Scientist: The target is the transcriptional regulator MraZ from Alphaproteobacteria: MARRFRGESQHKVDKKGRVSIPASFRRVLVQGDTDSDGENPNVVIVYGDHRRNYLECYTMAAMDEVDDMIARLPRGSKNRRMLERLFSGQSHQTQVDDTGRLVLPQKLREKIGIDDEAFFVATGDTFQIWNPAAYEEDARKTEEWLDDLPDDFDPLTLLDGASPEAAPETPGPDASAGDTGSE

The starting design is a 91-residue minibinder: SDLENFKAQREEAAAEINEVRRIIRELRAVLRKLKAEKARSSDKAYWERLIKETRAEIDRNADRLDKAQTRWNIAERFISILEYFEAQEQQ

Structure prediction before any mutation:
Amino acid sequence: MARRFRGESQHKVDKKGRVSIPASFRRVLVQGDTDSDGENPNVVIVYGDHRRNYLECYTMAAMDEVDDMIARLPRGSKNRRMLERLFSGQSHQTQVDDTGRLVLPQKLREKIGIDDEAFFVATGDTFQIWNPAAYEEDARKTEEWLDDLPDDFDPLTLLDGASPEAAPETPGPDASAGDTGSE
Amino acid sequence: SDLENFKAQREEAAAEINEVRRIIRELRAVLRKLKAEKARSSDKAYWERLIKETRAEIDRNADRLDKAQTRWNIAERFISILEYFEAQEQQ
């Protein structure tokens, strides 16, 4: 079963914002979509986090989990309203069509600087859509950051907890040791 | 606080991920032994039933793992958002 997104690729975007997605990504979207008829899976594109230069794309199942975790916060609280704005308000649900394409609205293309090409990269339970040049710059910065880490840093701590942006000195678990991970 | 709660949820998810990976590894070892027993046995149907049950248990644990990884990722993202806005408020 296709449970997780894998891989990366660059695709052309036409004048109406249509772009093919990797076929393997479509299969993951179908698996995570209990609400579709099994033909044209839904994807939820989250675009509100202004710190990010990419669109974050969720399966329906992953977005249900987001909604469930937000709903556990007190109704009307500051943090709940903020997360609702970011994940419910500043999100765009759309379908992958019969030809394996989705439509990126012009507003979203302008926000991340997409013209005629988009870069798709899997992050496991989501995938990201980037301006290709912005992705290349971010990848270069990440490589420089990793090159500057101490020799005894365990990079597997990044796999257990932190986004690359959030983990320059993470105390995360040692996942390479398997069951010996006291975290 | 909400931040401490999400950090606890991230830790719970990490612990679940580790536990389920251990269980799956153990189940795959059991599966290998069952296949060897089937190969030696004239009663293929008996061993095939046990193999099927073990594969089903692996699949249920794969679903547990996927859900735990998703919860971990969402908690991590919520933590990042809350920390960012707390830092902005301190200005």
């Amino acid at each position: 079963m296709a449970r997780r997104f894998r891989g990366e690729s660059q695709h052309k975007v036409d004048k109406k914002g249509r772009v093919s997605i990797p076929a393997s990504f479509r299969r993951v979207l179908v698996q995570g979509d209990t609400d579709s008829d099994g033909e044209n899976p839904n994807v939820v594109i989250v675009y509100g986090d202004h710190r990010r230069n990419y669109l974050e794309c969720y399966t329906m199942a992953a977005m249900d989990e987001v909604d469930d975790m937000i709903a556990r916060l007190p109704r009307g609280s500051k943090n709940r309203r903020m997360l609702e704005r970011l994940f419910s308000g500043q999100s765009h649900q759309t379908q992958v069509d019969d030809t394996g394409r989705l439509v990126l609205p012009q507003k979203l293309r302008e926000k991340i600087g997409i013209d005629d090409e988009a870069f798709f990269v899997a992050t496991g339970d989501t995938f990201q859509i980037w301006n290709p040049a912005a992705y290349e710059e971010d990848a270069r910065k990440t490589e420089e950051w990793l090159d500057d880490l101490p020799d005894d840093f365990d990079p597997l701590t990044l796999l257990d907890g932190a986004s690359p942006e959030a983990a320059p000195e993470t105390p995360g678990p040692d996942a390479s040791a398997g069951d010996t991970g006291s975290e | 606080s909400d931040l401490e709660n999400f950090k606890a949820q991230r830790e719970e998810a990490a612990a679940e991920i580790n536990e389920v990976r251990r269980i799956i590894r153990e189940l795959r070892a059991v599966l290998r032994k069952l296949k060897a027993e089937k190969a030696r046995s004239s009663d293929k149907a008996y061993w095939e039933r046990l193999i099927k049950e073990t594969r089903a248990e692996i699949d249920r644990n794969a679903d547990r793992l996927d859900k735990a990884q998703t919860r971990w990722n969402i908690a991590e993202r919520f933590i990042s958002i809350l920390e960012y806005f707390e830092a902005q408020e301190q200005q």

Where does it sit?

Colleague: Every structure and binding change here is computed, with no confirming measurement. The binder's second helix lays I74, F78, I81 and L82 across a hydrophobic patch that includes target V66, M69, M82, L83 and F87. Target R3 and R4 flank one end, R51 and R52 the other. Each design modifies the parent sequence, meaning the best so far.

Scientist: What comes of R to Y at position 22 and D to E at position 66?

Colleague: The score is about level, so the parent stays. Position 22, on helix 1, has no lasting contact either way. The longer glutamate reaches target R4 as well as R3, without evident benefit.

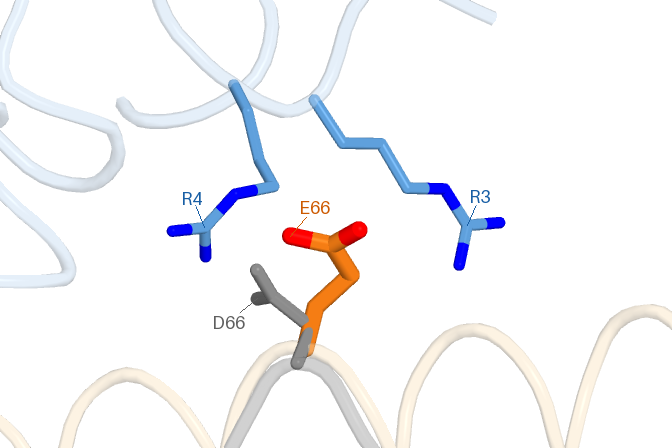
D to E at position 66 beside target R3 and R4, with the old side chain gray, the new orange and target residues blue. These views use one predicted model apiece and draw its polar contacts as dashes; a bond that most other predictions lack is treated as absent in the text.

Scientist: And D to A at position 59 with T to S at position 70?

Colleague: The predicted effect is neutral, and neither is kept. Alanine loses a glancing contact with target R3, while serine gives up threonine's packing against target A62 and E65 and its hydrogen bond to D125. The binder shifts and its D63 loses a salt bridge to target R3, so these contacts seem dispensable here.

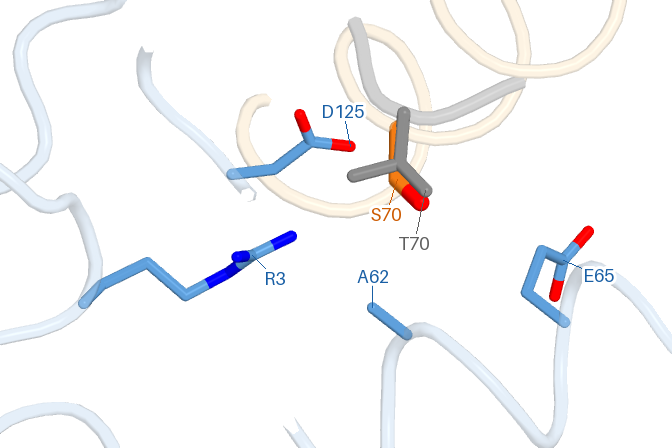
T to S at position 70, with target R3, A62, E65 and D125.

Scientist: What about N to D at position 18 and F to S at position 78?

Colleague: That design is far less likely to bind, by the model, and is dropped. Binder N18 has no stable contact, whereas F78 nestles among target V66, M69, I70, L83 and F87. Small, polar serine probably leaves that patch unfilled, but the mutations aren't separated, and the new binder can't be placed reliably.

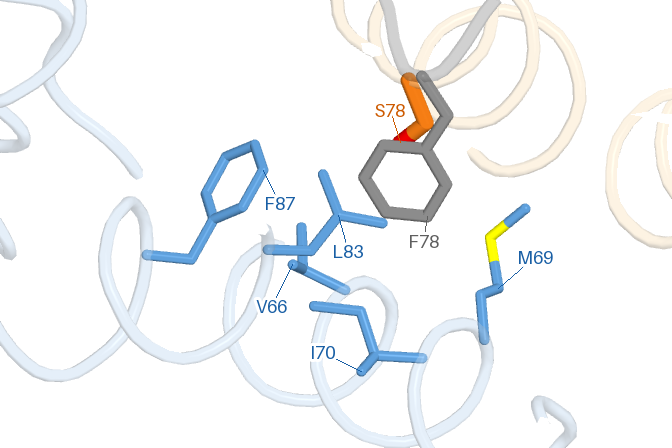
F to S at position 78, with target V66, M69, I70, L83 and F87.

Scientist: R to K at position 25, with D to E at position 63?

Colleague: Predicted binding hardly moves, and the parent stands. Both preserve charge: position 25 still has no regular partner, and glutamate retains the salt bridge to target R3. Binder D66 also gains one there, to no apparent advantage.

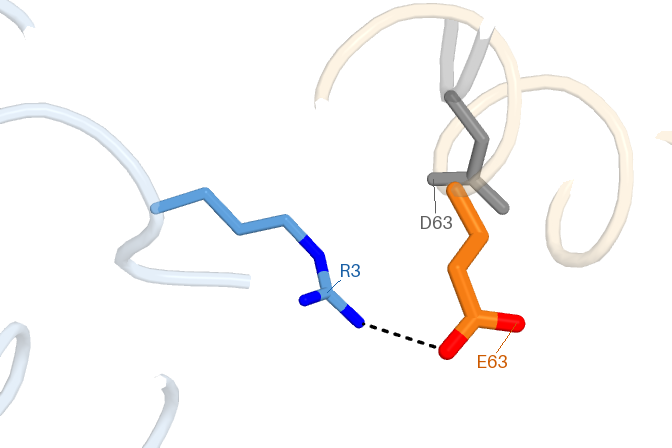
D to E at position 63, beside target R3.

Scientist: How do A to K at position 62 and D to Q at position 66 fare?

Colleague: The design is superior by the score and becomes the parent sequence. Lysine lies against target R3 despite their like charges, where alanine only grazes it. Glutamine keeps aspartate's packing there and adds a hydrogen bond to the R3 backbone, plausibly helped by an amide that both donates and accepts. The binder also shifts, and its R77 hydrogen-bonds to target Y58. Neither mutation can take sole credit.

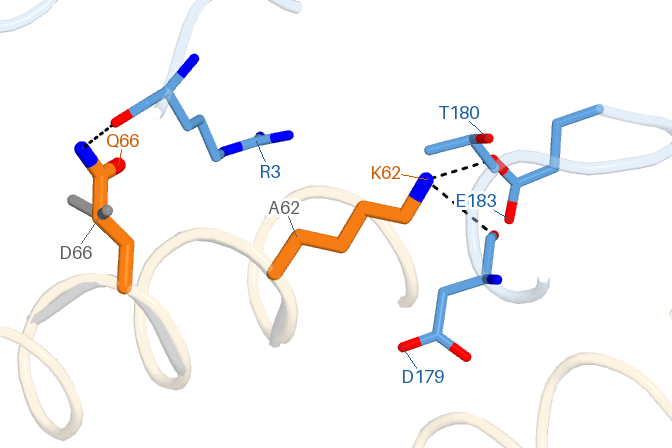
A to K at position 62 and D to Q at position 66 near target R3 and E183, with the old binder overlaid on the new pose.

Scientist: Then A to E at position 39 and D to Q at position 59?

Colleague: The predicted effect is negative, so both are discarded. Position 39 stays off the interface. In this parent, binder D59 forms a salt bridge with target R3, whereas neutral glutamine merely brushes M1 and R3. The binder moves, losing its K62 packing and Q66 backbone bond with that arginine, although Q66 finds target D125.

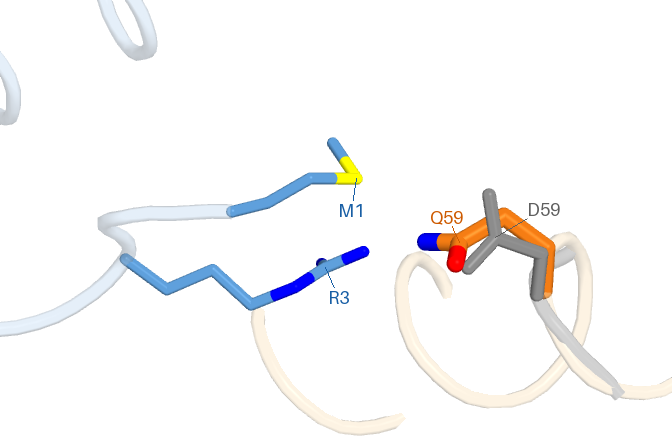
D to Q at position 59 near target M1 and R3, with the old binder overlaid on the new pose.

Scientist: Suppose D to Q at position 59 comes with R to N at position 21?

Colleague: This too is inferior by the score and is set aside. Position 21 has no persistent contact, and the salt bridge and K62 packing with target R3 vanish again. That implicates the shared mutation. Since alanine is tolerated in the earlier design, the charge at 59 seems to matter once the bridge exists.

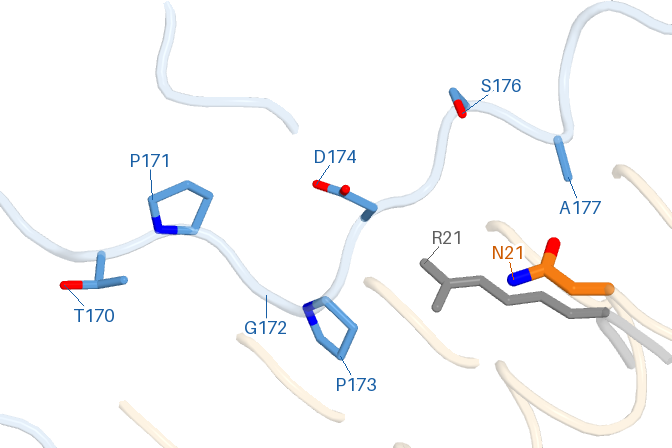
R to N at position 21, near target P171, G172 and P173.

Scientist: What of E to A at position 26 and F to M at position 85?

Colleague: They roughly tie with the parent, which stays. Position 26 doesn't engage the target. Methionine rests on target M82 just as phenylalanine does, suggesting this hydrophobic contact needs no ring.

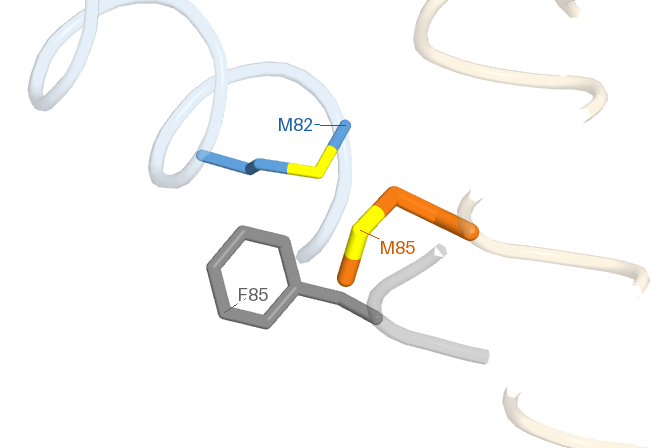
F to M at position 85, beside target M82.

Scientist: L to A at position 31, plus E to L at position 76?

Colleague: Binding is about as likely, by the model, and neither carries forward. Neither position holds a contact before or after. The binder repositions, bringing helix 1 against target M69 and P164 without a net gain.

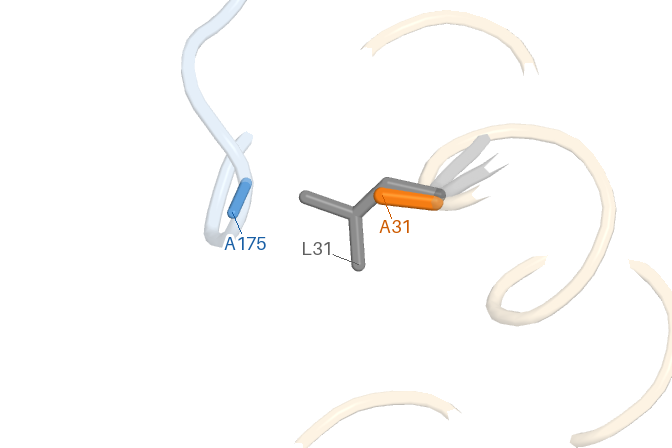
L to A at position 31 near target A175, with the old binder overlaid on the new pose.

Scientist: And N to G at position 73 with S to D at position 80?

Colleague: The pair is predicted to strengthen binding and enters the parent sequence. Serine only skims target R51, while aspartate forms salt bridges with R51 and R52, despite the target's acidic D49 nearby. Glycine gives up asparagine's hydrogen bond to target D125. The new charge pairing is a plausible reason, though neither mutation appears alone.

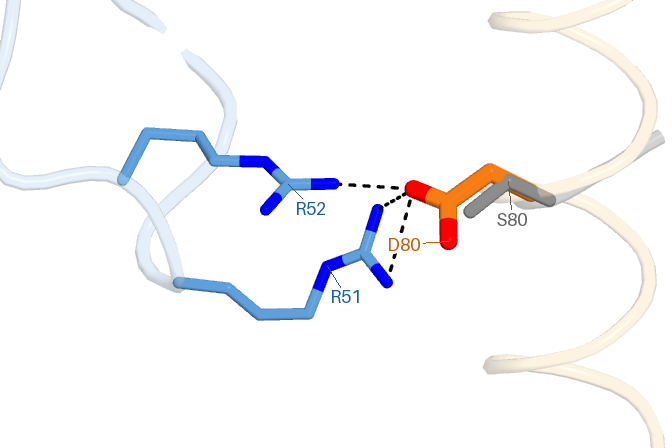
S to D at position 80, with target R51 and R52.

Scientist: How about R to I at position 28 and L to I at position 31?

Colleague: The score is essentially unchanged, so the parent remains. Arginine's faint contact with target S182 goes and the binder shifts. Neither isoleucine settles against the target, which may explain the indifference.

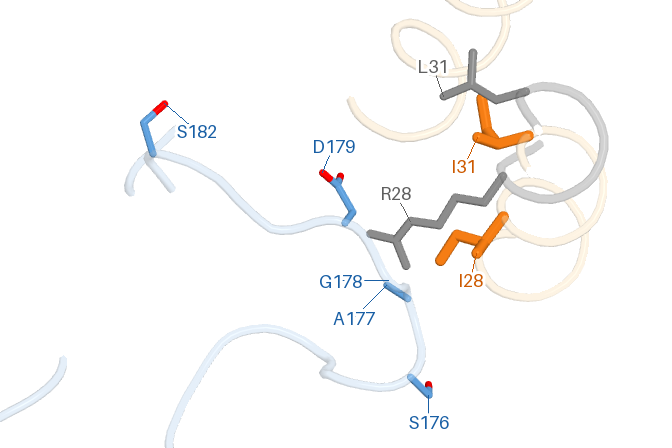
R to I at position 28 and L to I at position 31, near target S176 to D179 and S182.

Scientist: F to L at position 6, together with Q to M at position 66?

Colleague: Predicted binding holds steady, and neither is adopted. Leucine keeps target L73 but loses M69 and L83. Methionine still lies along target R3, without glutamine's hydrogen bonds to its backbone and to Q31. New contacts from binder D2 and N5 may compensate.

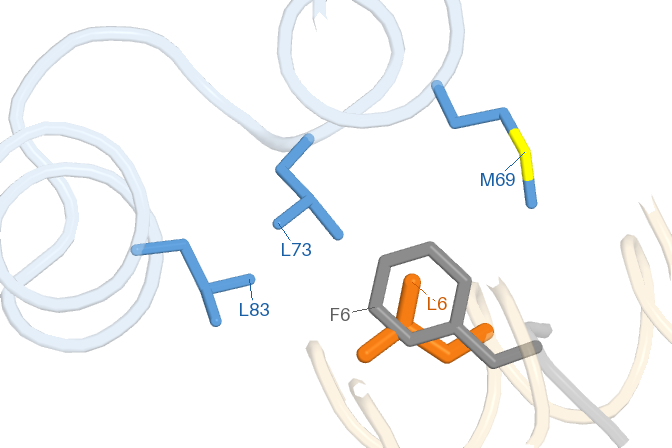
F to L at position 6, with target M69, L73 and L83.

Scientist: What follows from R to T at position 21 and R to F at position 28?

Colleague: The predicted effect is negligible, leaving the parent in place. Threonine loses the contacts that binder R21 now makes with target P171 and G172. At 28, a light touch on target S182 becomes packing against E183. Contacts with this terminal loop appear to count for little.

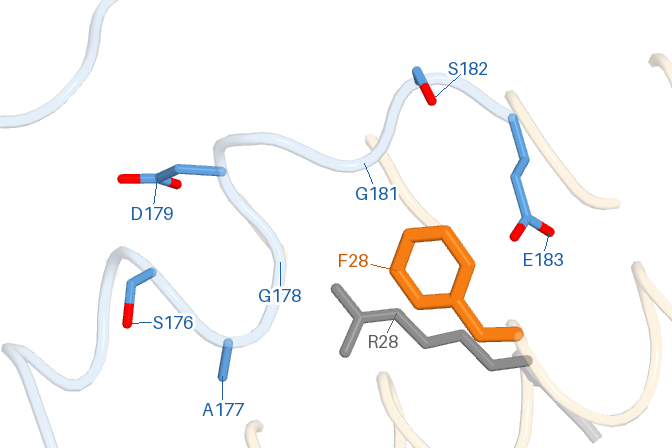
R to F at position 28, near target S182 and E183.

Scientist: And I to N at position 58 with W to S at position 72?

Colleague: The design scores much like the parent, which is retained. Both are on helix 2, but neither has a consistent target partner, so losing their hydrophobic bulk presumably costs the interface little.

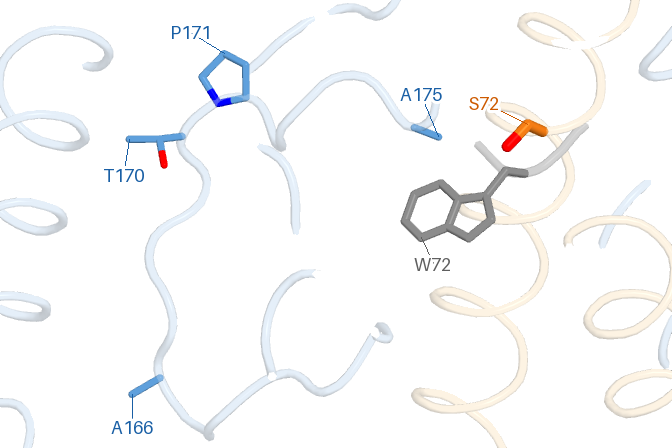
W to S at position 72, with target A166, T170, P171 and A175.

Scientist: What about Q to R at position 66 and Y to K at position 84?

Colleague: They are predicted to weaken binding greatly and are rejected. Arginine trades glutamine's hydrogen bonds for packing against target A2. Tyrosine lies against target H50 and R51 and hydrogen-bonds to H50; lysine loses all that and sits near positive R52. The binder shifts, and its D63 bridge to target R3 breaks. Adding positive charge beside both basic flanks may be responsible, though each mutation's share is unknown.

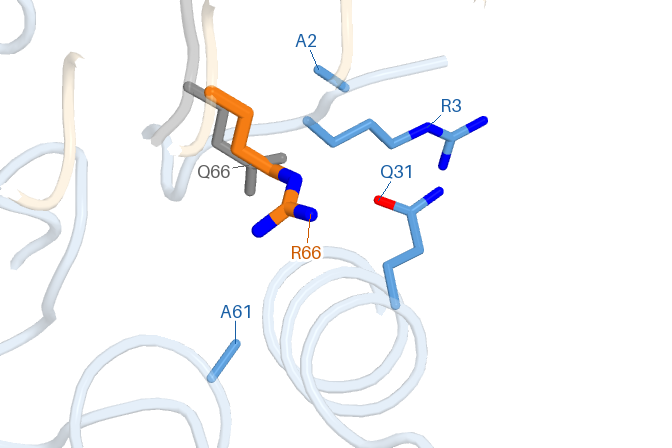
Q to R at position 66, with target A2, R3, Q31 and A61.

Scientist: Q to L at position 9, with F to L at position 78?

Colleague: By the model, binding is about equally likely, so the parent stays. Position 9 swaps a hydrogen bond to target R72 for packing against M69 and R72. Leucine at 78 keeps target M69, L83 and F87 but loses V66 and I70 as the binder shifts. Compared with serine, it may preserve enough hydrophobic contact, perhaps with help from binder L9.

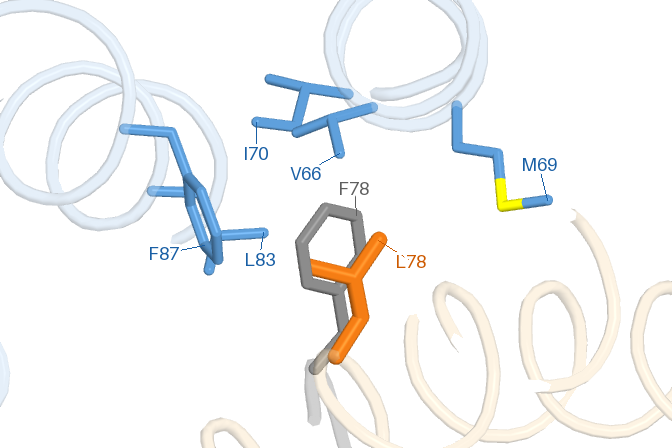
F to L at position 78, with target V66, M69, I70, L83 and F87.

Scientist: Which design is best overall?

Colleague: The one carrying K62, Q66, G73 and D80. It is superior to the start by the score, with a confidently predicted interface: SDLENFKAQREEAAAEINEVRRIIRELRAVLRKLKAEKARSSDKAYWERLIKETRAEIDRNKDRLQKAQTRWGIAERFIDILEYFEAQEQQ

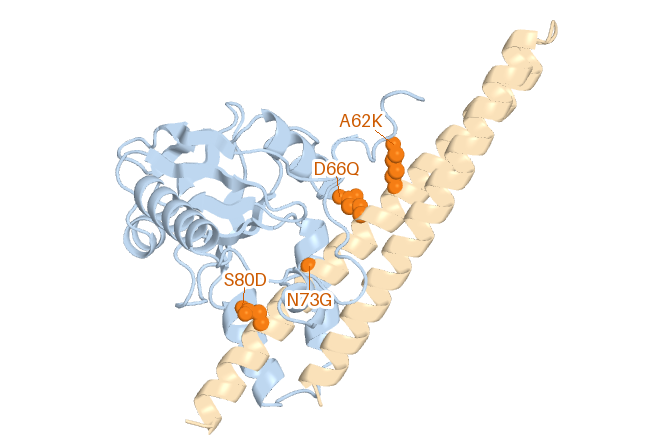
The final complex, with the target pale blue, the binder pale orange and side chains that differ from the start as orange spheres.

Scientist: So what does this target want from a binder?

Colleague: The predictions favor a hydrophobic helix face with polar and acidic flanks. Binder I74, F78, I81 and L82 form the center, though only 78 is varied; leucine is tolerated there alongside L9, and methionine serves at 85. Binder R71, R77 and E89 add salt bridges whose worth is untested.

Near target R3, the favored binder has acids at 59 and 63 with the K62 and Q66 pair. Facing target H50, R51 and R52, it has aspartate at 80, introduced with G73, and tyrosine at 84. The predictions argue against a small polar residue at 78, removing the charge at 59 once it bridges, and positive residues at 66 and 84 together.